Side-chain recognition at the surface of a Metallosphaera DUF309 protein

The surface that this binder covers on its target, a DUF309 domain-containing protein from Metallosphaera, is built mostly from helices. It offers a broad patch of leucine, methionine and aromatic side chains, along with charged residues and a stretch of loop. The binder is a 67-residue miniprotein that lays two helices, joined by a loop, across this surface.

Target sequence: MTRFLLFYPLDKQVTLQSSVGFKIVEVRECLYKEVDVIGDLEEAKKSLGDPLFVIEVGKTKESLWDLLNQCRFWEAHELLEEVWRRSQGYEKKYLQALILLMASMIKFRKSWRVSDEILERALSLISELPEDLLPLLYVRLGLNT

Starting binder: MSEKEKKIKKAERDHIRALKKAIADVRRRKVEKGDAGKPYTREIVFTILRALAEDLKKYDEELDKIL

Here is the predicted structure of the unmutated complex.
């Protein structure tokens, strides 16, 4: 089965449902309303309407920069948290800053004040990092798993 | 120290410096626009994230050449 992410404006009305030809696995809200489907893309488009854009999951290995370029901040946040839980020291602080950057985008439309506070914390953490920080294997591992 | 280790350390320093520079640039542009005490706009946040994504791509490409 082929998996697609369909991206819509946040005000798009979507309910979790199964249909002939495709199944909605999850609906995520961040910068876009992300509808995660398995099955026939054209049947999904007929049922849900034309998306702003579509991404086929699993076609290539996804890295952190792929997720950021595609504005998939919720997924980037989940990826970074997995790596962050196993990290220590300044690498943990670096990863925490990236996690907070993602969180600020996730919160932006719900609470701009909370989003702004989170963003300022992220920027402050990055400013505290030593300029000669040792190799960031945790970032590499998260990008290339 | 090996040549590979020197290149890895340089790539990491370049990544951290680029990230810090992007943040400083965003903060400076905000002050220049007279918005120093105001919340960040969505465009500014996107600028930070785009800079991060571009630098992570460069970093990953450099590591692939080294490793």
């Amino acid at each position: 089965m082929t998996r697609f992410l369909l991206f819509y404006p946040l005000d798009k009305q979507v309910t979790l449902q199964s249909s002939v030809g495709f199944k909605i696995v999850e609906v995520r809200e961040c910068l876009y309303k992300e509808v995660d489907v398995i099955g026939d893309l054209e049947e999904a488009k007929k049922s849900l309407g034309d998306p702003l854009f579509v991404i086929e999951v699993g076609k290539t290995k996804e890295s952190l920069w792929d997720l950021l370029n595609q504005c998939r901040f919720w997924e980037a946040h989940e990826l970074l948290e997995e790596v962050w839980r196993r990290s220590q020291g300044y690498e943990k602080k670096y990863l925490q800053a990236l996690i907070l950057l993602m969180a600020s985008m996730i919160k932006f439309r719900k609470s701009w004040r909370v989003s702004d506070e989170i963003l300022e914390r992220a920027l402050s953490l990055i400013s505290e990092l030593p300029e000669d920080l040792l190799p960031l294997l945790y970032v590499r591992l998260g990008l290339n798993t | 120290m090996s040549e590979k280790e020197k290149k890895i350390k340089k790539a990491e320093r370049d990544h951290i410096r680029a990230l810090k520079k992007a943040i400083a640039d965003v903060r400076r542009r905000k002050v220049e626009k007279g918005d120093a005490g105001k919340p960040y706009t969505r465009e500014i946040v996107f600028t930070i994230l785009r800079a991060l994504a571009e630098d992570l791509k460069k970093y990953d490409e450099e590591l692939d050449k080294i490793l």

All the structures described here are computational predictions, and each outcome is calculated from the modelled interface rather than measured. Every variant is made from the incumbent, the best design so far, and compared with it. Replacements always refer to binder positions.

1. E12D/H15F lowers predicted affinity. In the starting binder's first helix, Glu12 rests against target Leu134 and Leu136, while His15 lies against target Tyr94 and hydrogen-bonds to it. Aspartate has a shorter reach than glutamate, and phenylalanine lacks histidine's hydrogen-bonding nitrogens. Either change could matter, but the variant cannot be placed reliably on the target, so its contacts are unknown. The starting design remains the incumbent.

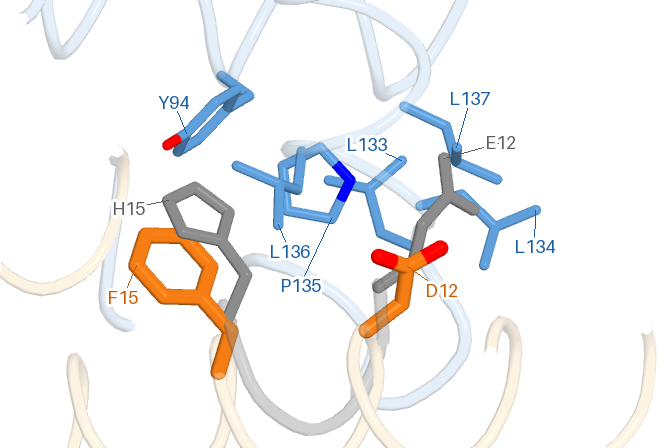
E12D/H15F near target Tyr94, Leu134 and Leu136, with old side chains in gray, new ones in orange and target residues in blue. Throughout, dashed lines are the polar contacts of just the one model drawn; the text counts only contacts that most of the models share.

2. I23E/L49I brings a predicted gain. In the first helix, Glu23 keeps isoleucine's contacts with target Leu123 and Ile126, plausibly through the nonpolar stem of its side chain. In the second, Ile49 still meets target Phe73 and Met105 but gives up Leu101. Elsewhere, binder Ile16, Leu19 and Tyr59 pick up target Glu131, Tyr94 and Leu136, respectively. Neither replacement can be credited alone, and both are carried forward.

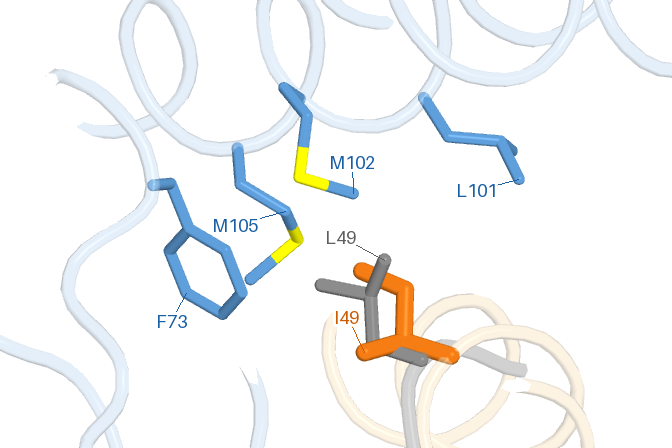
L49I among target Phe73, Leu101, Met102 and Met105.

3. With A53G/D60L, predicted binding is reduced. Both positions lie in the binder's second helix, where Ala53 touches target Leu68 and Asp60 forms a salt bridge with target Arg140. Glycine only grazes the target, and leucine finds no consistent partner. The binder's loop also loses contacts, including a backbone hydrogen bond from Tyr40 to target Asp116. Glycine's tendency to destabilize helices may contribute, but the two replacements are not separated here. Neither is kept.

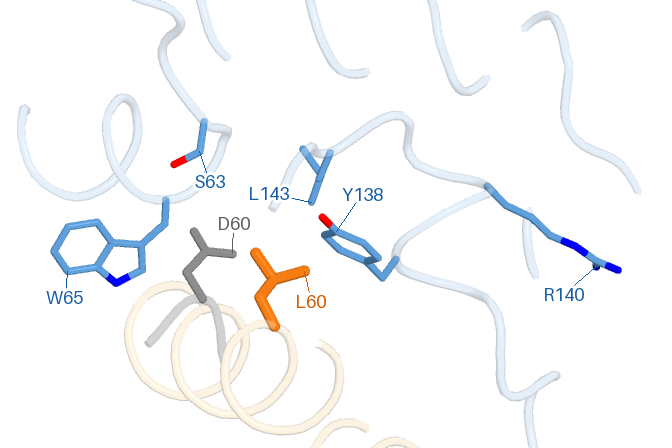
D60L beside target Trp65, Tyr138 and Arg140.

4. E12R/R42I leaves predicted affinity about level. Binder Arg12 retains the contact with target Leu134, adds Pro135 and hydrogen-bonds to the backbone of both. In the second helix, Ile42 keeps arginine's contact with target Phe108 and adds Met105. However, the salt bridge between binder Arg17 and target Glu131 disappears, so gains and losses may cancel. The incumbent stands.

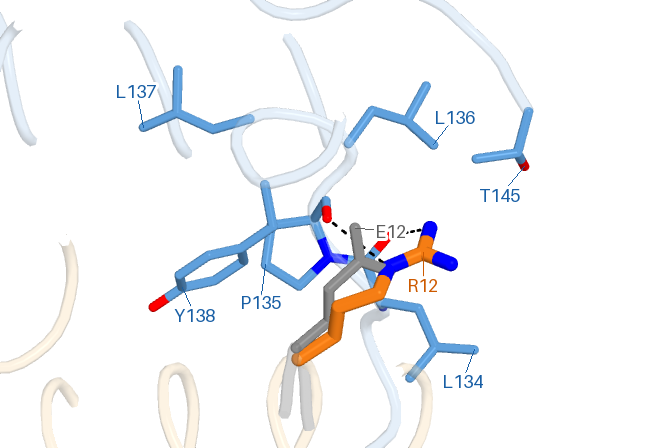
E12R alongside target Leu134, Pro135 and Leu136.

5. K20D produces a large predicted loss and is discarded. From the first helix, the incumbent's Lys20 hydrogen-bonds to the backbone of target Ile126, Ser127 and Leu129, where a helix gives way to a loop. A long, positive side chain suits the carbonyl oxygens exposed at such a helix end, whereas aspartate is short, negative and unable to donate those bonds. This explanation is an inference, since the variant has no dependable modelled position.

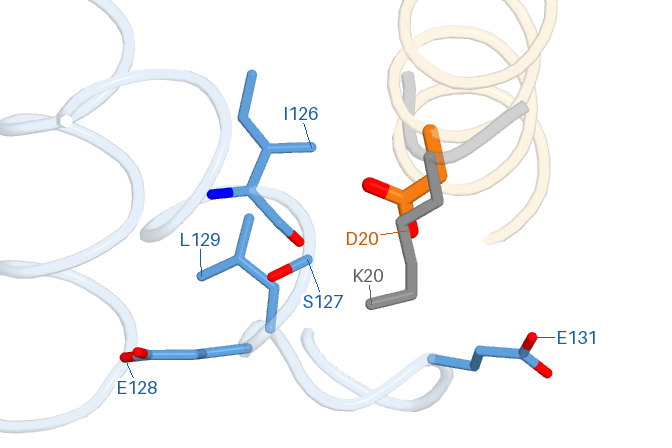
K20D superimposed on the earlier design's pose, near target Ile126, Ser127 and Leu129.

6. For I16A, the predicted effect is strongly negative. Ile16, in the binder's first helix, nestles against target Tyr94, Glu131 and Pro135. Alanine's lone methyl group would probably leave much of that space unfilled, although the variant's complex is too uncertain to confirm this. Isoleucine stays.

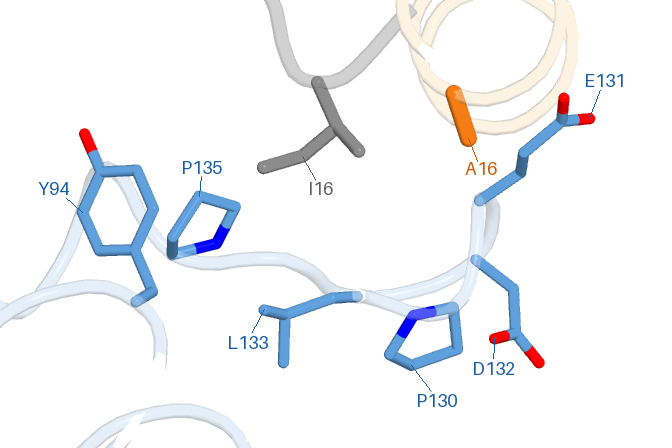
I16A overlaid on the earlier design's pose, with target Tyr94, Glu131 and Pro135.

7. Predicted binding is essentially unchanged by D60Q. Glutamine gives up aspartate's salt bridge to target Arg140 and only brushes nearby target residues such as Tyr138 and Asn144. Binder Leu63 and Asp64 lose their hold on Arg140 as well. These charge pairs apparently add little net benefit, which suggests that the broken bridge alone does not explain the result of A53G/D60L. The incumbent keeps Asp60.

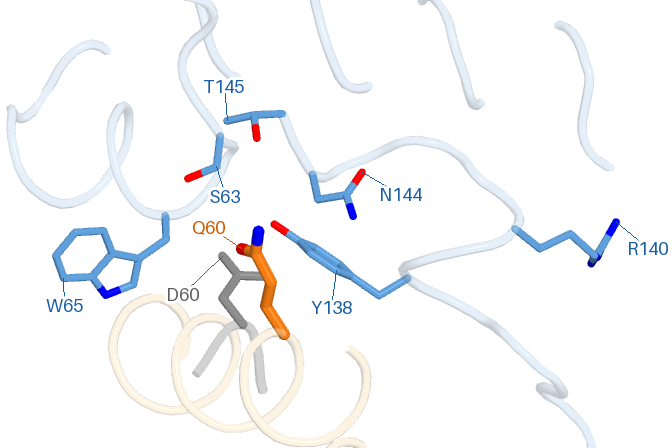
D60Q near target Tyr138, Arg140 and Asn144.

8. Predicted affinity falls with E23L. Leucine touches target Leu123 and Ile126, as glutamate does, and also reaches Ser127. Meanwhile, binder Lys20 loses its hydrogen bond to the backbone of that serine, though it gains some packing nearby. The lost bond may contribute, but the contacts give no firm explanation. Extra nonpolar contact is evidently not enough here, and Glu23 is retained.

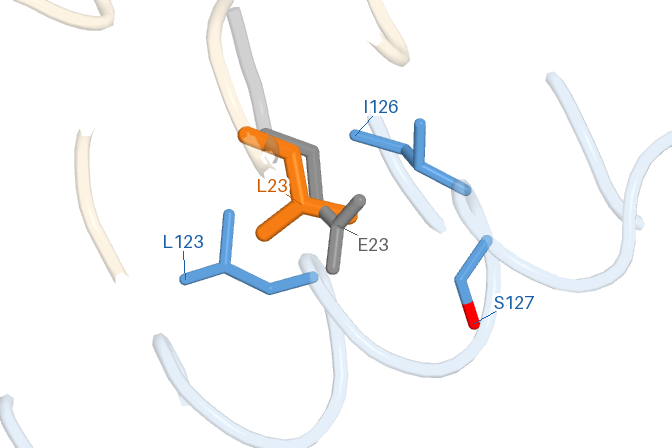
E23L against target Leu123, Ile126 and Ser127.

9. L63I improves predicted binding and joins the incumbent. Near the end of the binder's second helix, leucine and isoleucine both lie against target Arg140. The only added contact is far away, between binder Arg13 and target Glu131. Moving the side chain's branch closer to the backbone may adjust the fit, but the contacts do not reveal why the change helps.

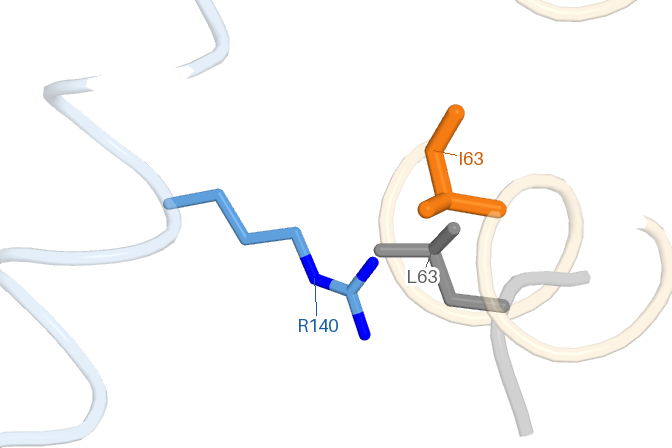
L63I next to target Arg140.

10. H15Y/R27K causes a steep fall in predicted affinity. In the incumbent's first helix, His15 hydrogen-bonds to target Tyr94, and Arg27 pairs with target Glu120 while leaning on Leu123. Tyrosine is larger than histidine and places its polar group differently, while lysine keeps arginine's charge but lacks its broad guanidinium group. No trustworthy arrangement of the complex emerges, and this variant alone cannot apportion the loss. Both replacements are dropped.

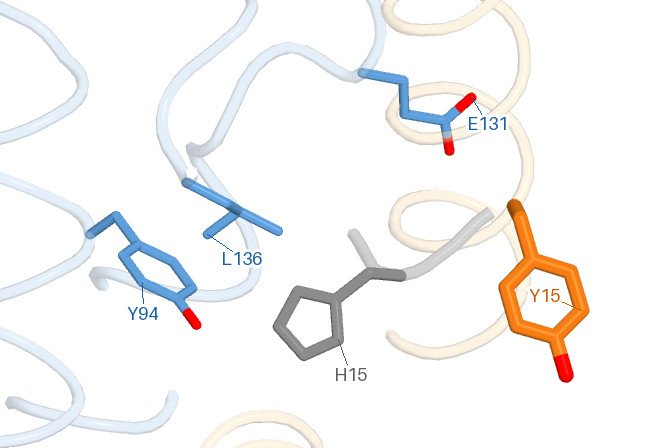
H15Y placed on the earlier design's pose, beside target Tyr94, Glu131 and Leu136.

11. The predicted effect of L56V is roughly neutral. In the binder's second helix, Leu56 contacts target Leu64 and Trp65, whereas valine keeps Trp65 and trades Leu64 for Leu136. Elsewhere, binder Glu12 gains a hydrogen bond to the target backbone and binder Lys20 loses one. The site seems to accept either aliphatic side chain, and leucine remains.

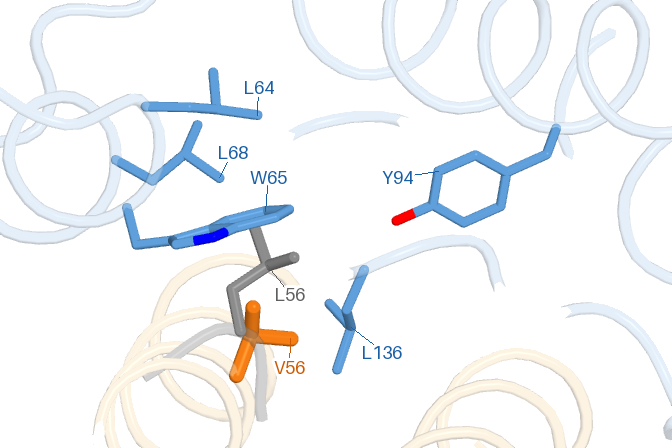
L56V among target Leu64, Trp65 and Leu136.

12. R27K on its own gives a predicted loss and is not adopted. Lysine preserves the contact with target Leu123 but not the salt bridge to Glu120, suggesting that arginine's reach and geometry matter beyond its charge. The loss is smaller than that of H15Y/R27K against the same incumbent, so H15Y probably adds a penalty, at least in that pairing.

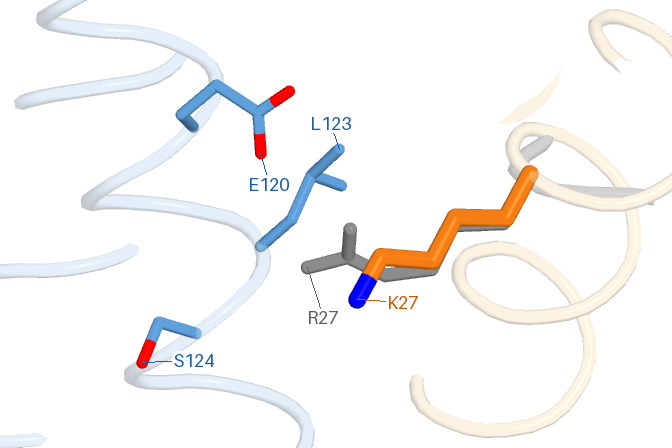
R27K with target Glu120, Leu123 and Ser124.

13. E23Y reduces predicted binding. Tyrosine meets the same target residues as glutamate, Leu123 and Ile126. Binder Lys20 loses contact with target Glu131, while the second helix gains contacts with target Leu101 and Trp65. These mixed shifts do not clearly account for the result, but an aromatic ring, like leucine, fails to displace Glu23.

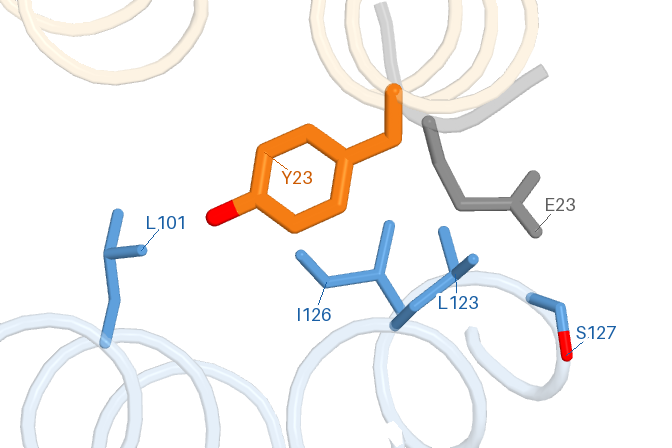
E23Y near target Leu101, Leu123 and Ile126.

14. E23D has a negative predicted effect. Aspartate keeps the charge and still touches target Leu123, but no longer reaches Ile126. Binder Ile16 also loses target Tyr94 and Leu129, and a new salt bridge from binder Lys30 to target Glu120 evidently does not compensate. Taken together, the variants at position 23 suggest a preference for a flexible stem long enough to pack, ending in a charged group. Glutamate supplies both and stays.

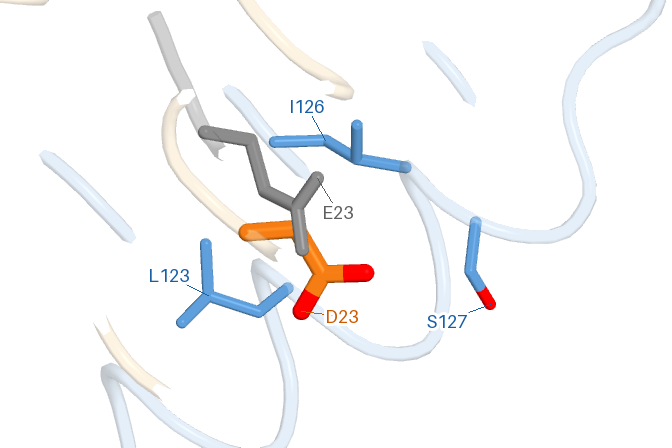
E23D beside target Leu123, Ile126 and Ser127.

15. Predicted affinity rises with V45R. In the binder's second helix, Val45 touches target Met105 and Leu119. Arginine preserves that packing and extends it to target Phe108, while forming a hydrogen bond with Ser115 and a salt bridge with Asp116. Its long stem appears to cross the nonpolar patch and deliver a charge to the polar residues beyond. Binder Tyr40 loses its backbone hydrogen bond to target Asp116, but the balance is favorable, and this variant becomes the incumbent.

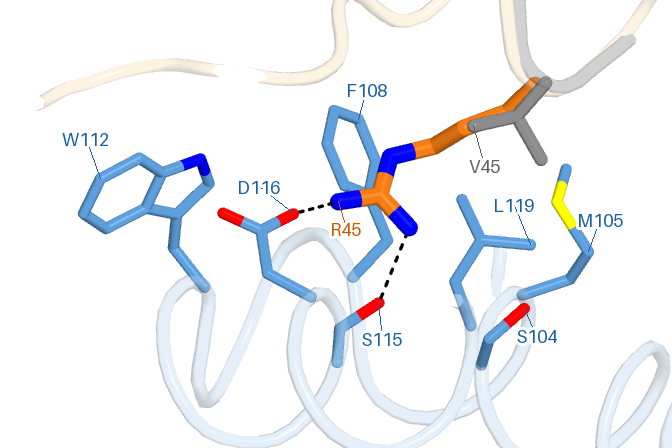
V45R among target Met105, Phe108, Ser115, Asp116 and Leu119.

16. R42F makes no appreciable difference to predicted binding. Binder Arg42 rests on target Phe108, close to the like charge of target Arg109. Phenylalanine removes that potential repulsion, keeps Phe108 and adds target Leu31 and Met105, but binder Phe46 loses its own contact with Met105. Packing may simply be redistributed between neighbors. The replacement is not carried forward.

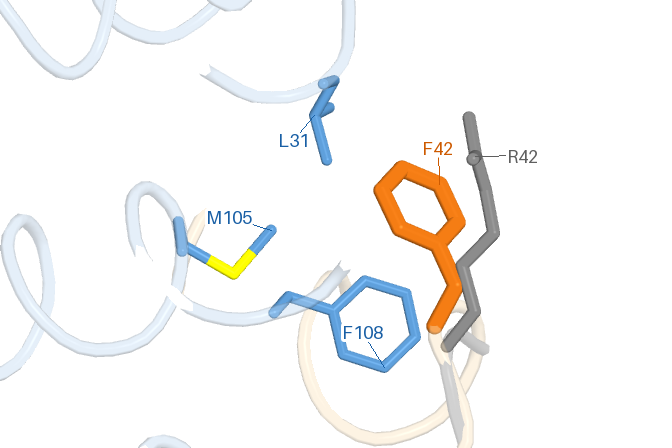
R42F near target Leu31, Met105 and Phe108.

The best design overall is variant 15, which carries I23E/V45R/L49I/L63I. It shows a large predicted gain over the start, and its interface is modelled with confidence.

Final binder: MSEKEKKIKKAERDHIRALKKAEADVRRRKVEKGDAGKPYTREIRFTIIRALAEDLKKYDEEIDKIL

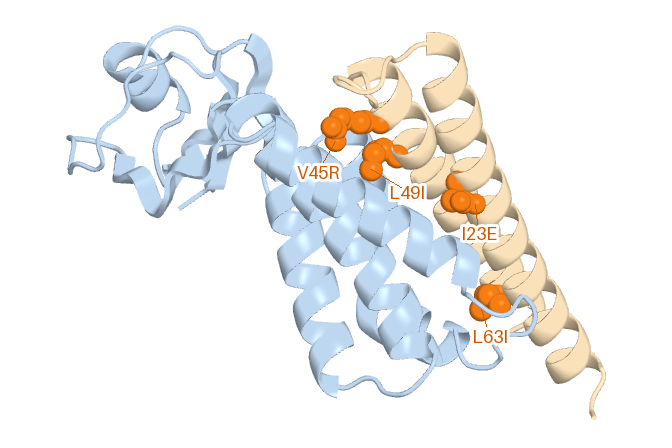
The whole final complex, with the target in pale blue, the binder in pale orange and side chains that differ from the start as orange spheres.

For this target, the predictions favor a nonpolar core accompanied by long side chains that reach polar partners. In the final model, binder Phe46, Ile48, Ile49, Leu52 and Leu56 cover the hydrophobic patch, although most of these are not tested individually. The clearest preferences lie in the first helix: a bulky aliphatic residue at 16 against target Tyr94, lysine at 20 for the target backbone around Leu129, glutamate at 23 across target Leu123 and Ile126, and arginine at 27 for target Glu120. Histidine is the safest choice at 15, though that evidence comes from paired replacements. In the second helix, the predictions favor arginine at 45, reaching target Ser115 and Asp116, and isoleucine at 63.

There appears to be more latitude at binder position 42, and for valine at 56 or glutamine at 60. The predictions argue against trimming Ile16 to alanine, putting aspartate at 20, using lysine at 27, placing leucine, tyrosine or aspartate at 23, or combining glycine at 53 with leucine at 60. On this surface, keeping a side chain's charge is not always enough to keep predicted affinity, because its length and shape also appear to count.